# Mutating a minibinder against the methyltransferase RsmD

The target is 16S rRNA (guanine(966)-N(2))-methyltransferase RsmD from Burkholderiaceae.

Target sequence: MGKVRIIGGSWRGRVLLVEDAPGLRPSADRVRETLFNLLGQVLDDLICVDCFAGTGALGLEALSRGARQVHILEKASNAFKALQKNISSFKLEEVTGELILQKTDALTYLAKLPSQAIDIVFIDPPFAQPELLQQALLQAKRILRVGPSAAIYLEHPSTLKIETLLTELKLDQELIIKRSIRSGQAIGTLLVPKTI

Starting binder: MKIKKAELLPRPLEDSDEGEELYEVTVVVEYLEDGDDDEVLSFFKFRVRRSQLDRYLAAVRSEDYELLRYYFQEFLERPAQ

Folding the sequences together gives this model.
Amino acid sequence: MGKVRIIGGSWRGRVLLVEDAPGLRPSADRVRETLFNLLGQVLDDLICVDCFAGTGALGLEALSRGARQVHILEKASNAFKALQKNISSFKLEEVTGELILQKTDALTYLAKLPSQAIDIVFIDPPFAQPELLQQALLQAKRILRVGPSAAIYLEHPSTLKIETLLTELKLDQELIIKRSIRSGQAIGTLLVPKTI
Amino acid sequence: MKIKKAELLPRPLEDSDEGEELYEVTVVVEYLEDGDDDEVLSFFKFRVRRSQLDRYLAAVRSEDYELLRYYFQEFLERPAQ
């Protein structure tokens, strides 16, 4: 049984209990810490989506840091139940925001969201299904509200060239890479609107 | 949507000590989403006075999920902004 820790905000130090599951890949504490320093220590009033939640570390961190509303999407029943259990163990009065945790297909859910409704989108799909990243990125761009806090965060294999992917999707004039964070065979890439 | 479980977590507000019984209530619901029966856990917050809190608590205690759905539908049907 593994452990993932909430790093900052109102739930700082709380632990997510993680069951061993095929394909589950929690981000290192260092990667999440770097990411949220880049996004801001406080995410007040922002709306976030964690598309392929797994442990929920990204979405729950955003909620801990003051996000107004966080959508946490997970398709796998065992991962969804673990999320429910972890969230039920937290003191929900300690955060100010709202949560929607849904057992669902991320692409179907994202397609129903209005355009330009979301400030930050986290995309960490299973590496064995590379088309999920591509399809989720297209939906994320549509739903992203352009502004100073806007961001799309991707986790992907080190073999994927994000610059090439952006060009192929015709997003290279709309999004730029702000930072890439390497951890072993995985890279976390933070994209922001080009006009920022 | 079909509510399966609901819980209220009231917290008295310190700024209401001038004789007002004002509460921040965290509402925790588990339900099935219409159309595809996706399982949902959601929580949201609002402020109420004691008399309204007592009505909500009574509905939770009696497991009157249709009344709870009526009470909370504005919060549960809000899309992302």

All structures and outcomes here are computational predictions, with no experiment to confirm them.

## The paired strands and their flanks

The first design, Val28→Leu/Leu41→Asp/Phe44→Thr, has far weaker predicted binding than its parent, the starting binder. In the parent, Leu41 pairs its backbone with target Leu101 and lies against that residue and Gln84, while binder Val28 meets target Leu92 and Phe44 meets target Glu98. The mutant cannot be placed reliably. A carboxylate beside a leucine is a plausible culprit, though the mutations are not separated.

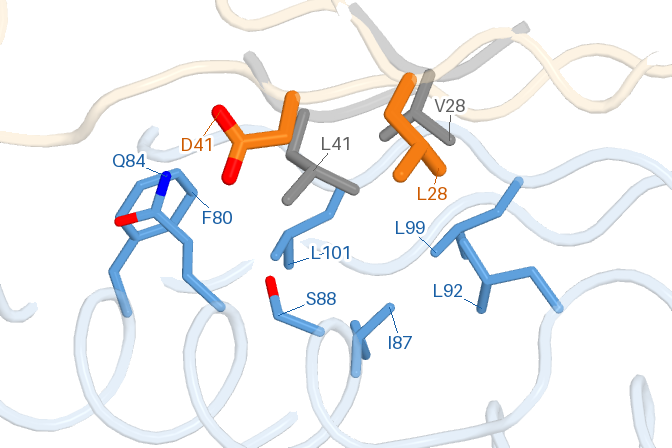
Leu41→Asp and Val28→Leu overlaid on the parent's pose, with old side chains gray, new ones orange and target residues, including Gln84, Leu92 and Leu101, blue. In every panel, a dashed line is a polar contact in that particular model; the text counts only contacts that most of the models share.

Glu33→Asp/Arg78→Ile also weakens predicted binding greatly. Binder Glu33 only grazes target Gln102, but Arg78 forms a salt bridge with target Glu98, which isoleucine cannot do. With no dependable model of the mutant complex, I can only suspect the lost charge.

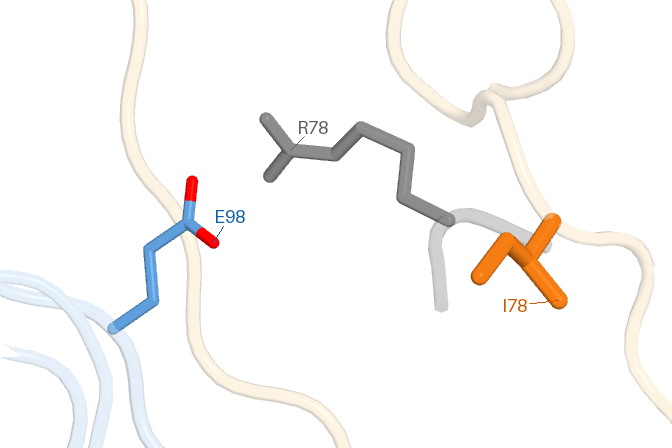
Arg78→Ile overlaid on the parent's pose, beside target Glu98.

With Leu9→Ile/Phe43→Met/Ala80→Val, predicted binding is stronger, and this design becomes the parent. Met43 keeps the backbone hydrogen bond to target Leu99 and the packing against Leu92 and Leu99, exchanging target Leu63 and Val95 for Glu98. Binder residue 9 shifts from target Leu92 to Glu93, and residue 80 remains peripheral. Flexible methionine may fit this hydrophobic patch more comfortably than a rigid ring, but any of the three mutations could be responsible.

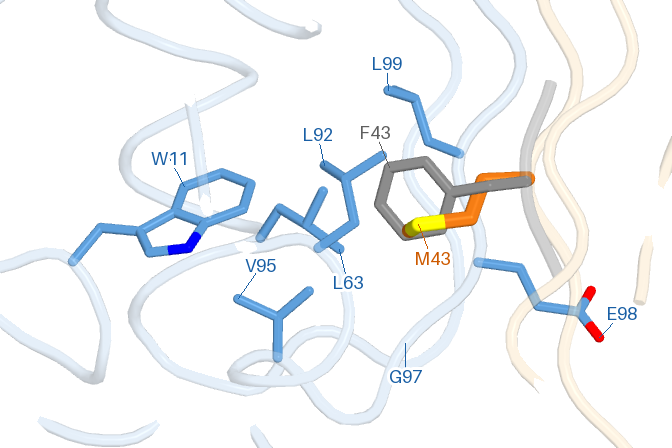
Phe43→Met among target Leu63, Leu92, Val95, Glu98 and Leu99.

Leu41→Val/Met43→Tyr/Gln81→Leu makes predicted binding much weaker. Tyr43 recovers phenylalanine's contacts with target Leu63 and Val95, Val41 reaches target Gln84, and Leu81 makes a backbone hydrogen bond to target Gln69. However, binder Ile9 and Thr26 come away from target Glu93 and Leu92. The ring may hold the neighboring strands off, and its hydroxyl may be ill suited to such greasy surroundings.

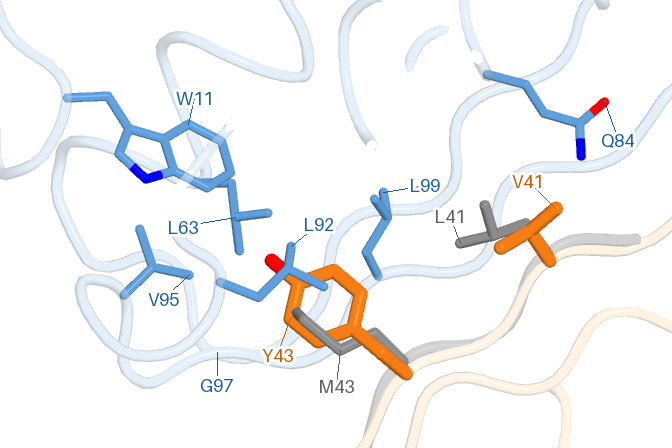
Met43→Tyr and Leu41→Val, with target Leu63, Gln84, Leu92, Val95 and Leu99.

For Glu33→Asp/Glu39→Ala/Lys45→Ile, predicted binding is again far weaker, and no trustworthy pose emerges. The parent's Glu39 rests against target Phe80 and Lys103, while at the strand's other end Lys45 hydrogen bonds to the backbone of target Leu92 and Val95. Alanine offers less packing and isoleucine has no side-chain donor, so both ends may loosen. Asp33, present in an earlier loss too, cannot be cleared.

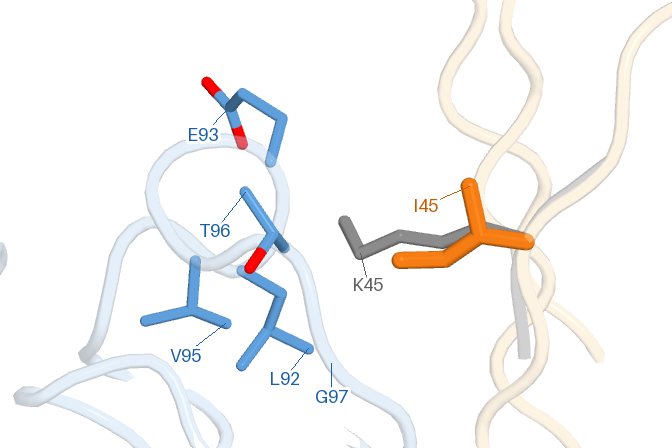
Lys45→Ile superimposed on the parent's pose, near target Leu92, Val95 and Thr96.

## The binder's helices

Leu57→Glu/Tyr71→Arg sharply weakens predicted binding. Both positions lie in binder helices and make no lasting contact with the target, before or after. Small gains and losses elsewhere do not explain the result; perhaps charges replacing largely hydrophobic side chains disturb the binder's own fold.

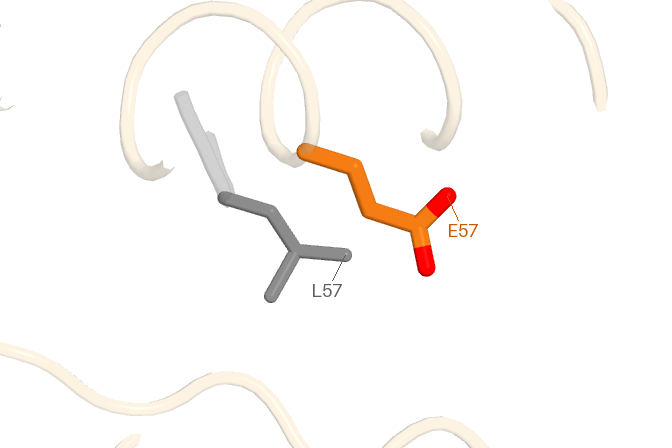
Leu57→Glu, with no target residue near enough to show.

## The central strand and the C-terminal tail

Predicted binding is weaker with Val40→Ala/Leu41→Trp. Ala40 still touches target Gln102, and Trp41 spreads beyond target Leu101 to Gln84, Ile87, Leu92 and Leu99. Yet binder Ile9 loses target Glu93, and Asp38 loses its hydrogen bond to target Gln102. Accommodating the indole may cost more nearby than its extra packing earns.

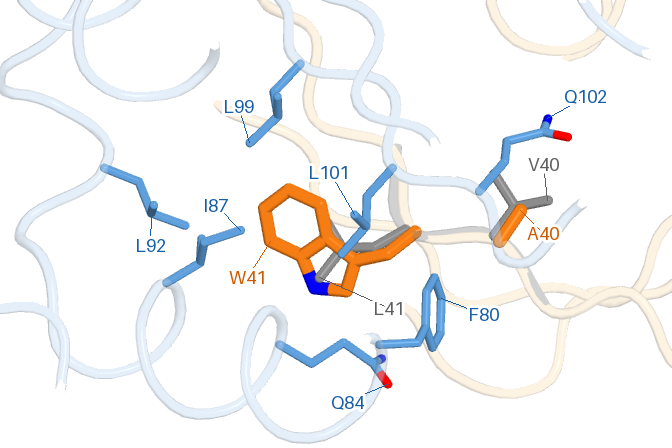
Leu41→Trp and Val40→Ala, with target Gln84, Ile87, Leu92, Leu101 and Gln102.

Ser42→Lys/Pro79→Leu strengthens predicted binding, and both mutations pass into the new parent. Ser42 hardly reaches the target, whereas Lys42 lies against its Ile100, presumably using the long aliphatic stem. In the tail, Pro79 offers just a backbone hydrogen bond to target His71. Leu79 keeps it, adds another to target Gln69, and nestles among His71, Tyr109, Lys112 and Leu113. Both mutations add packing, so either or both may supply the gain.

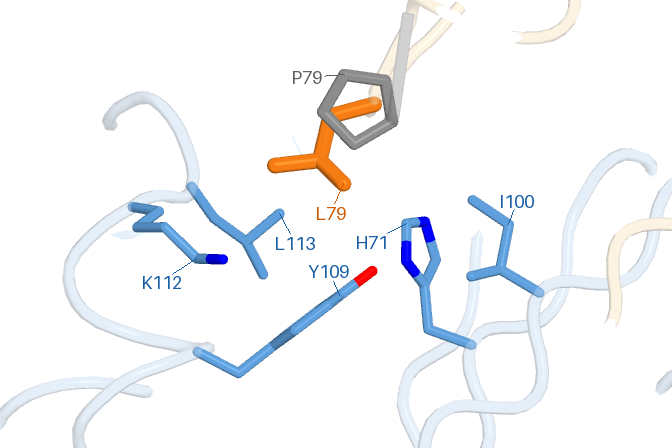
Pro79→Leu against target His71, Ile100, Tyr109, Lys112 and Leu113.

Leu41→Met/Met43→Val leaves predicted binding essentially unchanged, so the parent stays. Met41 adds target Gln84 and Ile87 to the existing Leu101 contact, and Val43 covers target Leu92 and Leu99 as methionine does. The backbone pairing survives at both positions, suggesting that this pair of moderate hydrophobic residues does the same job.

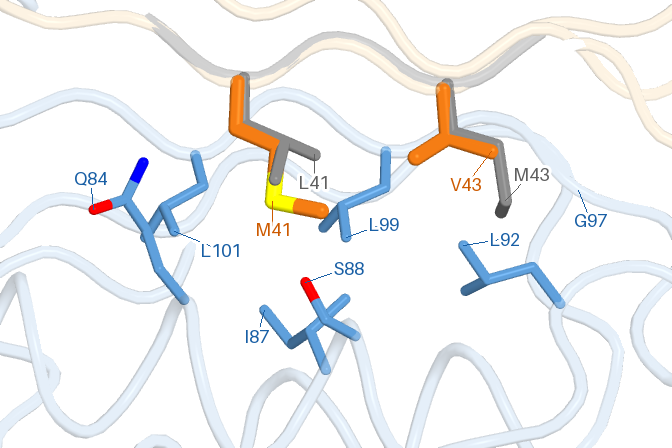
Leu41→Met and Met43→Val, facing target Gln84, Ile87, Leu92, Leu99 and Leu101.

Asp38→Ala/Val40→Leu/Gln81→Ala gives weaker predicted binding. Asp38 hydrogen bonds to target Gln102 and Thr104, whereas alanine merely brushes target Phe80 and Gln84. Leu40 keeps valine's contact with target Gln102, and residue 81 trades target Arg68 and Glu98 for Gln69. Losing aspartate's hydrogen bonds is a likely cost, apparently not repaid by a new salt bridge from binder Asp37 to target Lys81.

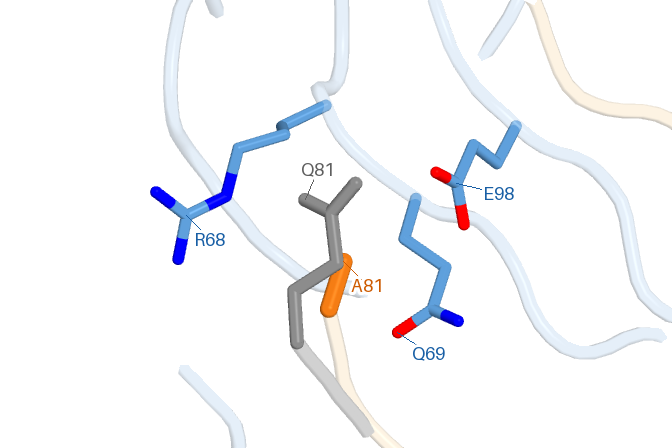
Gln81→Ala beside target Arg68, Gln69 and Glu98.

With Ile3→Val/Tyr23→Phe/Met43→Val, predicted binding is much weaker. Binder positions 3 and 23 have no persistent target contact, and Val43 retains methionine's partners. Elsewhere, Arg78 loses its salt bridge to target Glu98, Leu79 its bond to target Gln69, and Lys45 its packing against target Val95. Since Val43 is tolerated alongside Met41, either it needs that neighbor or the other mutations may unsettle the scaffold.

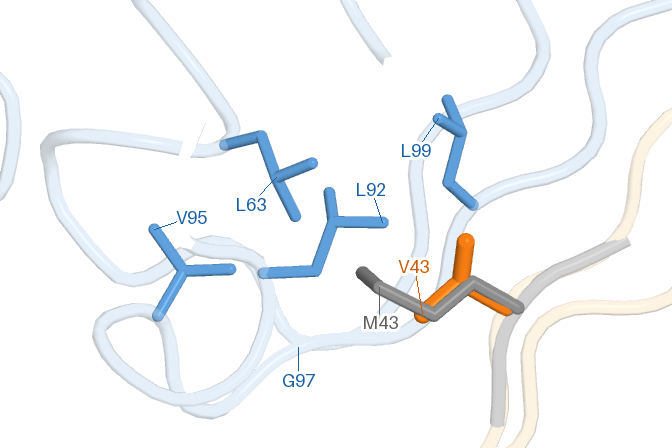
Met43→Val among target Leu63, Leu92, Val95 and Leu99.

Ile9→Gly/Leu41→Pro/Gln81→Asp weakens predicted binding severely, leaving no reliable placement. Proline lacks the amide hydrogen used in strand pairing, so it probably disrupts the link to target Leu101. Glycine also removes the side chain that meets target Glu93, and Asp81 would bring negative charge near target Glu98, albeit with Arg68 close by.

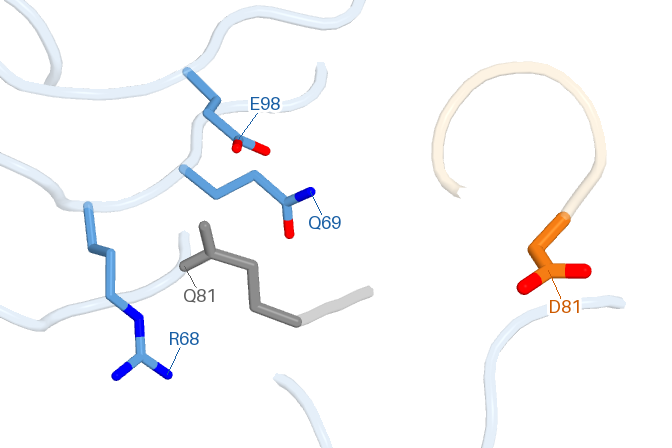
Gln81→Asp overlaid on the parent's pose, with target Arg68, Gln69 and Glu98.

The Leu41→Met/Lys42→Tyr/Lys45→Met design is predicted to bind far more weakly. Met41, tolerated earlier, adds target Ile87, and Tyr42 still covers target Ile100. Met45 keeps target Thr96 but forfeits lysine's hydrogen bonds to the backbone of Leu92 and Val95. Binder Leu79 also slips away from target Gln69, His71 and Tyr109. I suspect the missing amine at 45, crowding of the tail by Tyr42, or both.

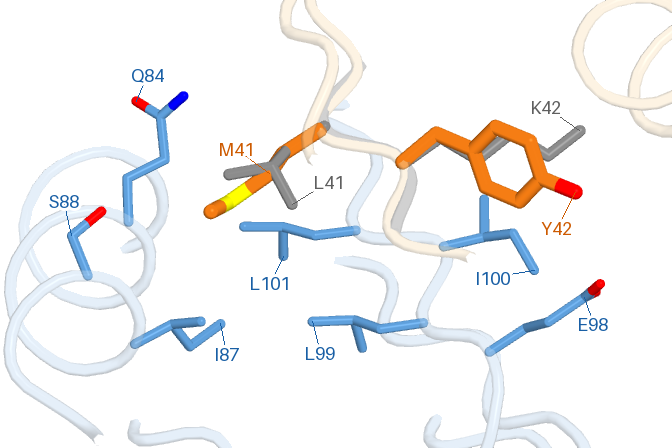
Leu41→Met and Lys42→Tyr, with target Ile87, Ile100 and Leu101.

Glu24→Tyr/Met43→Trp/Arg78→Tyr likewise gives far weaker predicted binding. Position 24 is marginal either way. Trp43 extends to target Trp11, Leu63 and Ile87, but Tyr78 has no stable contact to replace the salt bridge with target Glu98, and binder Asp38 lets go of target Gln102. The lost charge and the added bulk may both contribute.

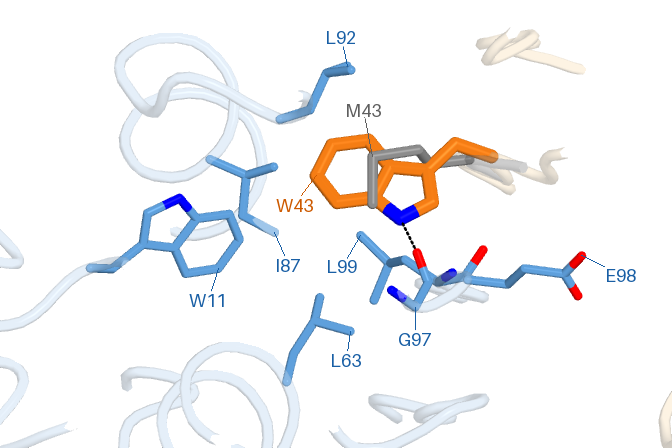
Met43→Trp among target Trp11, Leu63, Ile87, Leu92 and Leu99.

Predicted binding weakens with Glu24→Asp/Val40→Leu/Gln81→Met. Asp24 gives up a glancing contact with target Glu93, while Met81 keeps target Arg68 and Glu98 and adds Gln69. Leu40 stays on target Gln102, but binder Asp38 loses its hydrogen bonds to that residue and Thr104. Both Leu40 designs lack those bonds, so their loss cannot be separated from the larger side chain at 40.

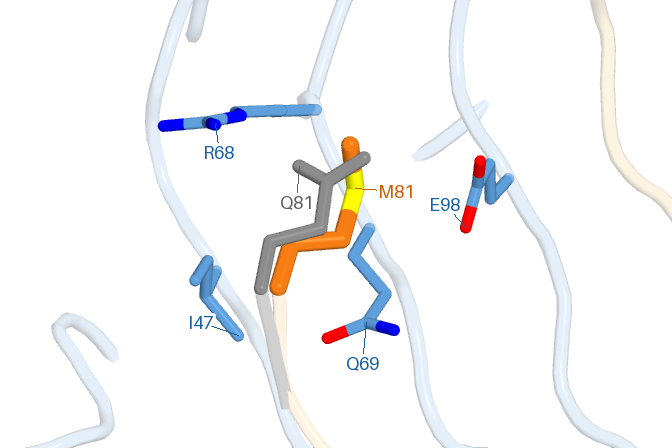
Gln81→Met near target Ile47, Arg68, Gln69 and Glu98.

## The whole interface

The best design carries Leu9→Ile/Ser42→Lys/Phe43→Met/Pro79→Leu/Ala80→Val. Its predicted binding is stronger than the starting binder's, and its interface is modelled with confidence.

Final sequence: MKIKKAELIPRPLEDSDEGEELYEVTVVVEYLEDGDDDEVLKMFKFRVRRSQLDRYLAAVRSEDYELLRYYFQEFLERLVQ

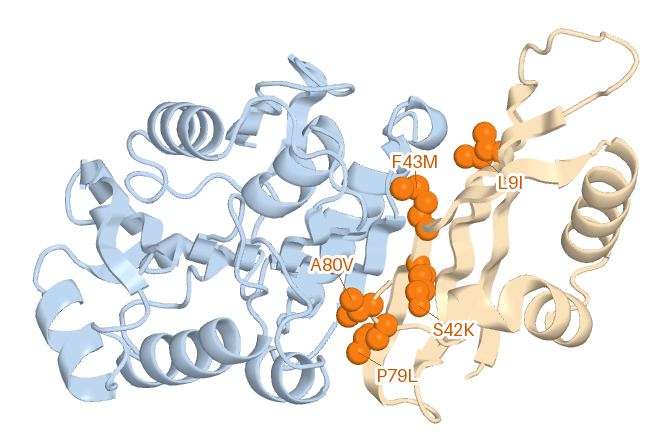
The final complex, with the target pale blue, the binder pale orange and side chains that differ from the start as orange spheres.

The predictions favor a binder strand whose residues 39, 41 and 43 pair through the backbone with target Lys103, Leu101 and Leu99. Positions 41 and 43 do best with moderate, nonaromatic hydrophobic side chains: leucine with methionine, or methionine with valine. Val40 and Lys42 lie against target Gln102 and Ile100. Polar groups appear to secure the strand's ends, with Asp38 bonding to target Gln102 and Thr104, and Lys45 to the backbone of target Leu92 and Val95. In the tail, the favored arrangement has a positive Arg78 opposite target Glu98 and a hydrophobic Leu79 against target His71, Tyr109 and Leu113.

The predictions disfavor designs with aspartate, proline or tryptophan at 41, tyrosine or tryptophan at 43, leucine at 40, charges at 57 and 71, or replacements for Asp38, Lys45 or Arg78. Because the mutations always come in groups, each preference is an inference. Extra packing by a bulky residue repeatedly accompanies lost contacts elsewhere, so judge a side chain by what happens across the whole interface.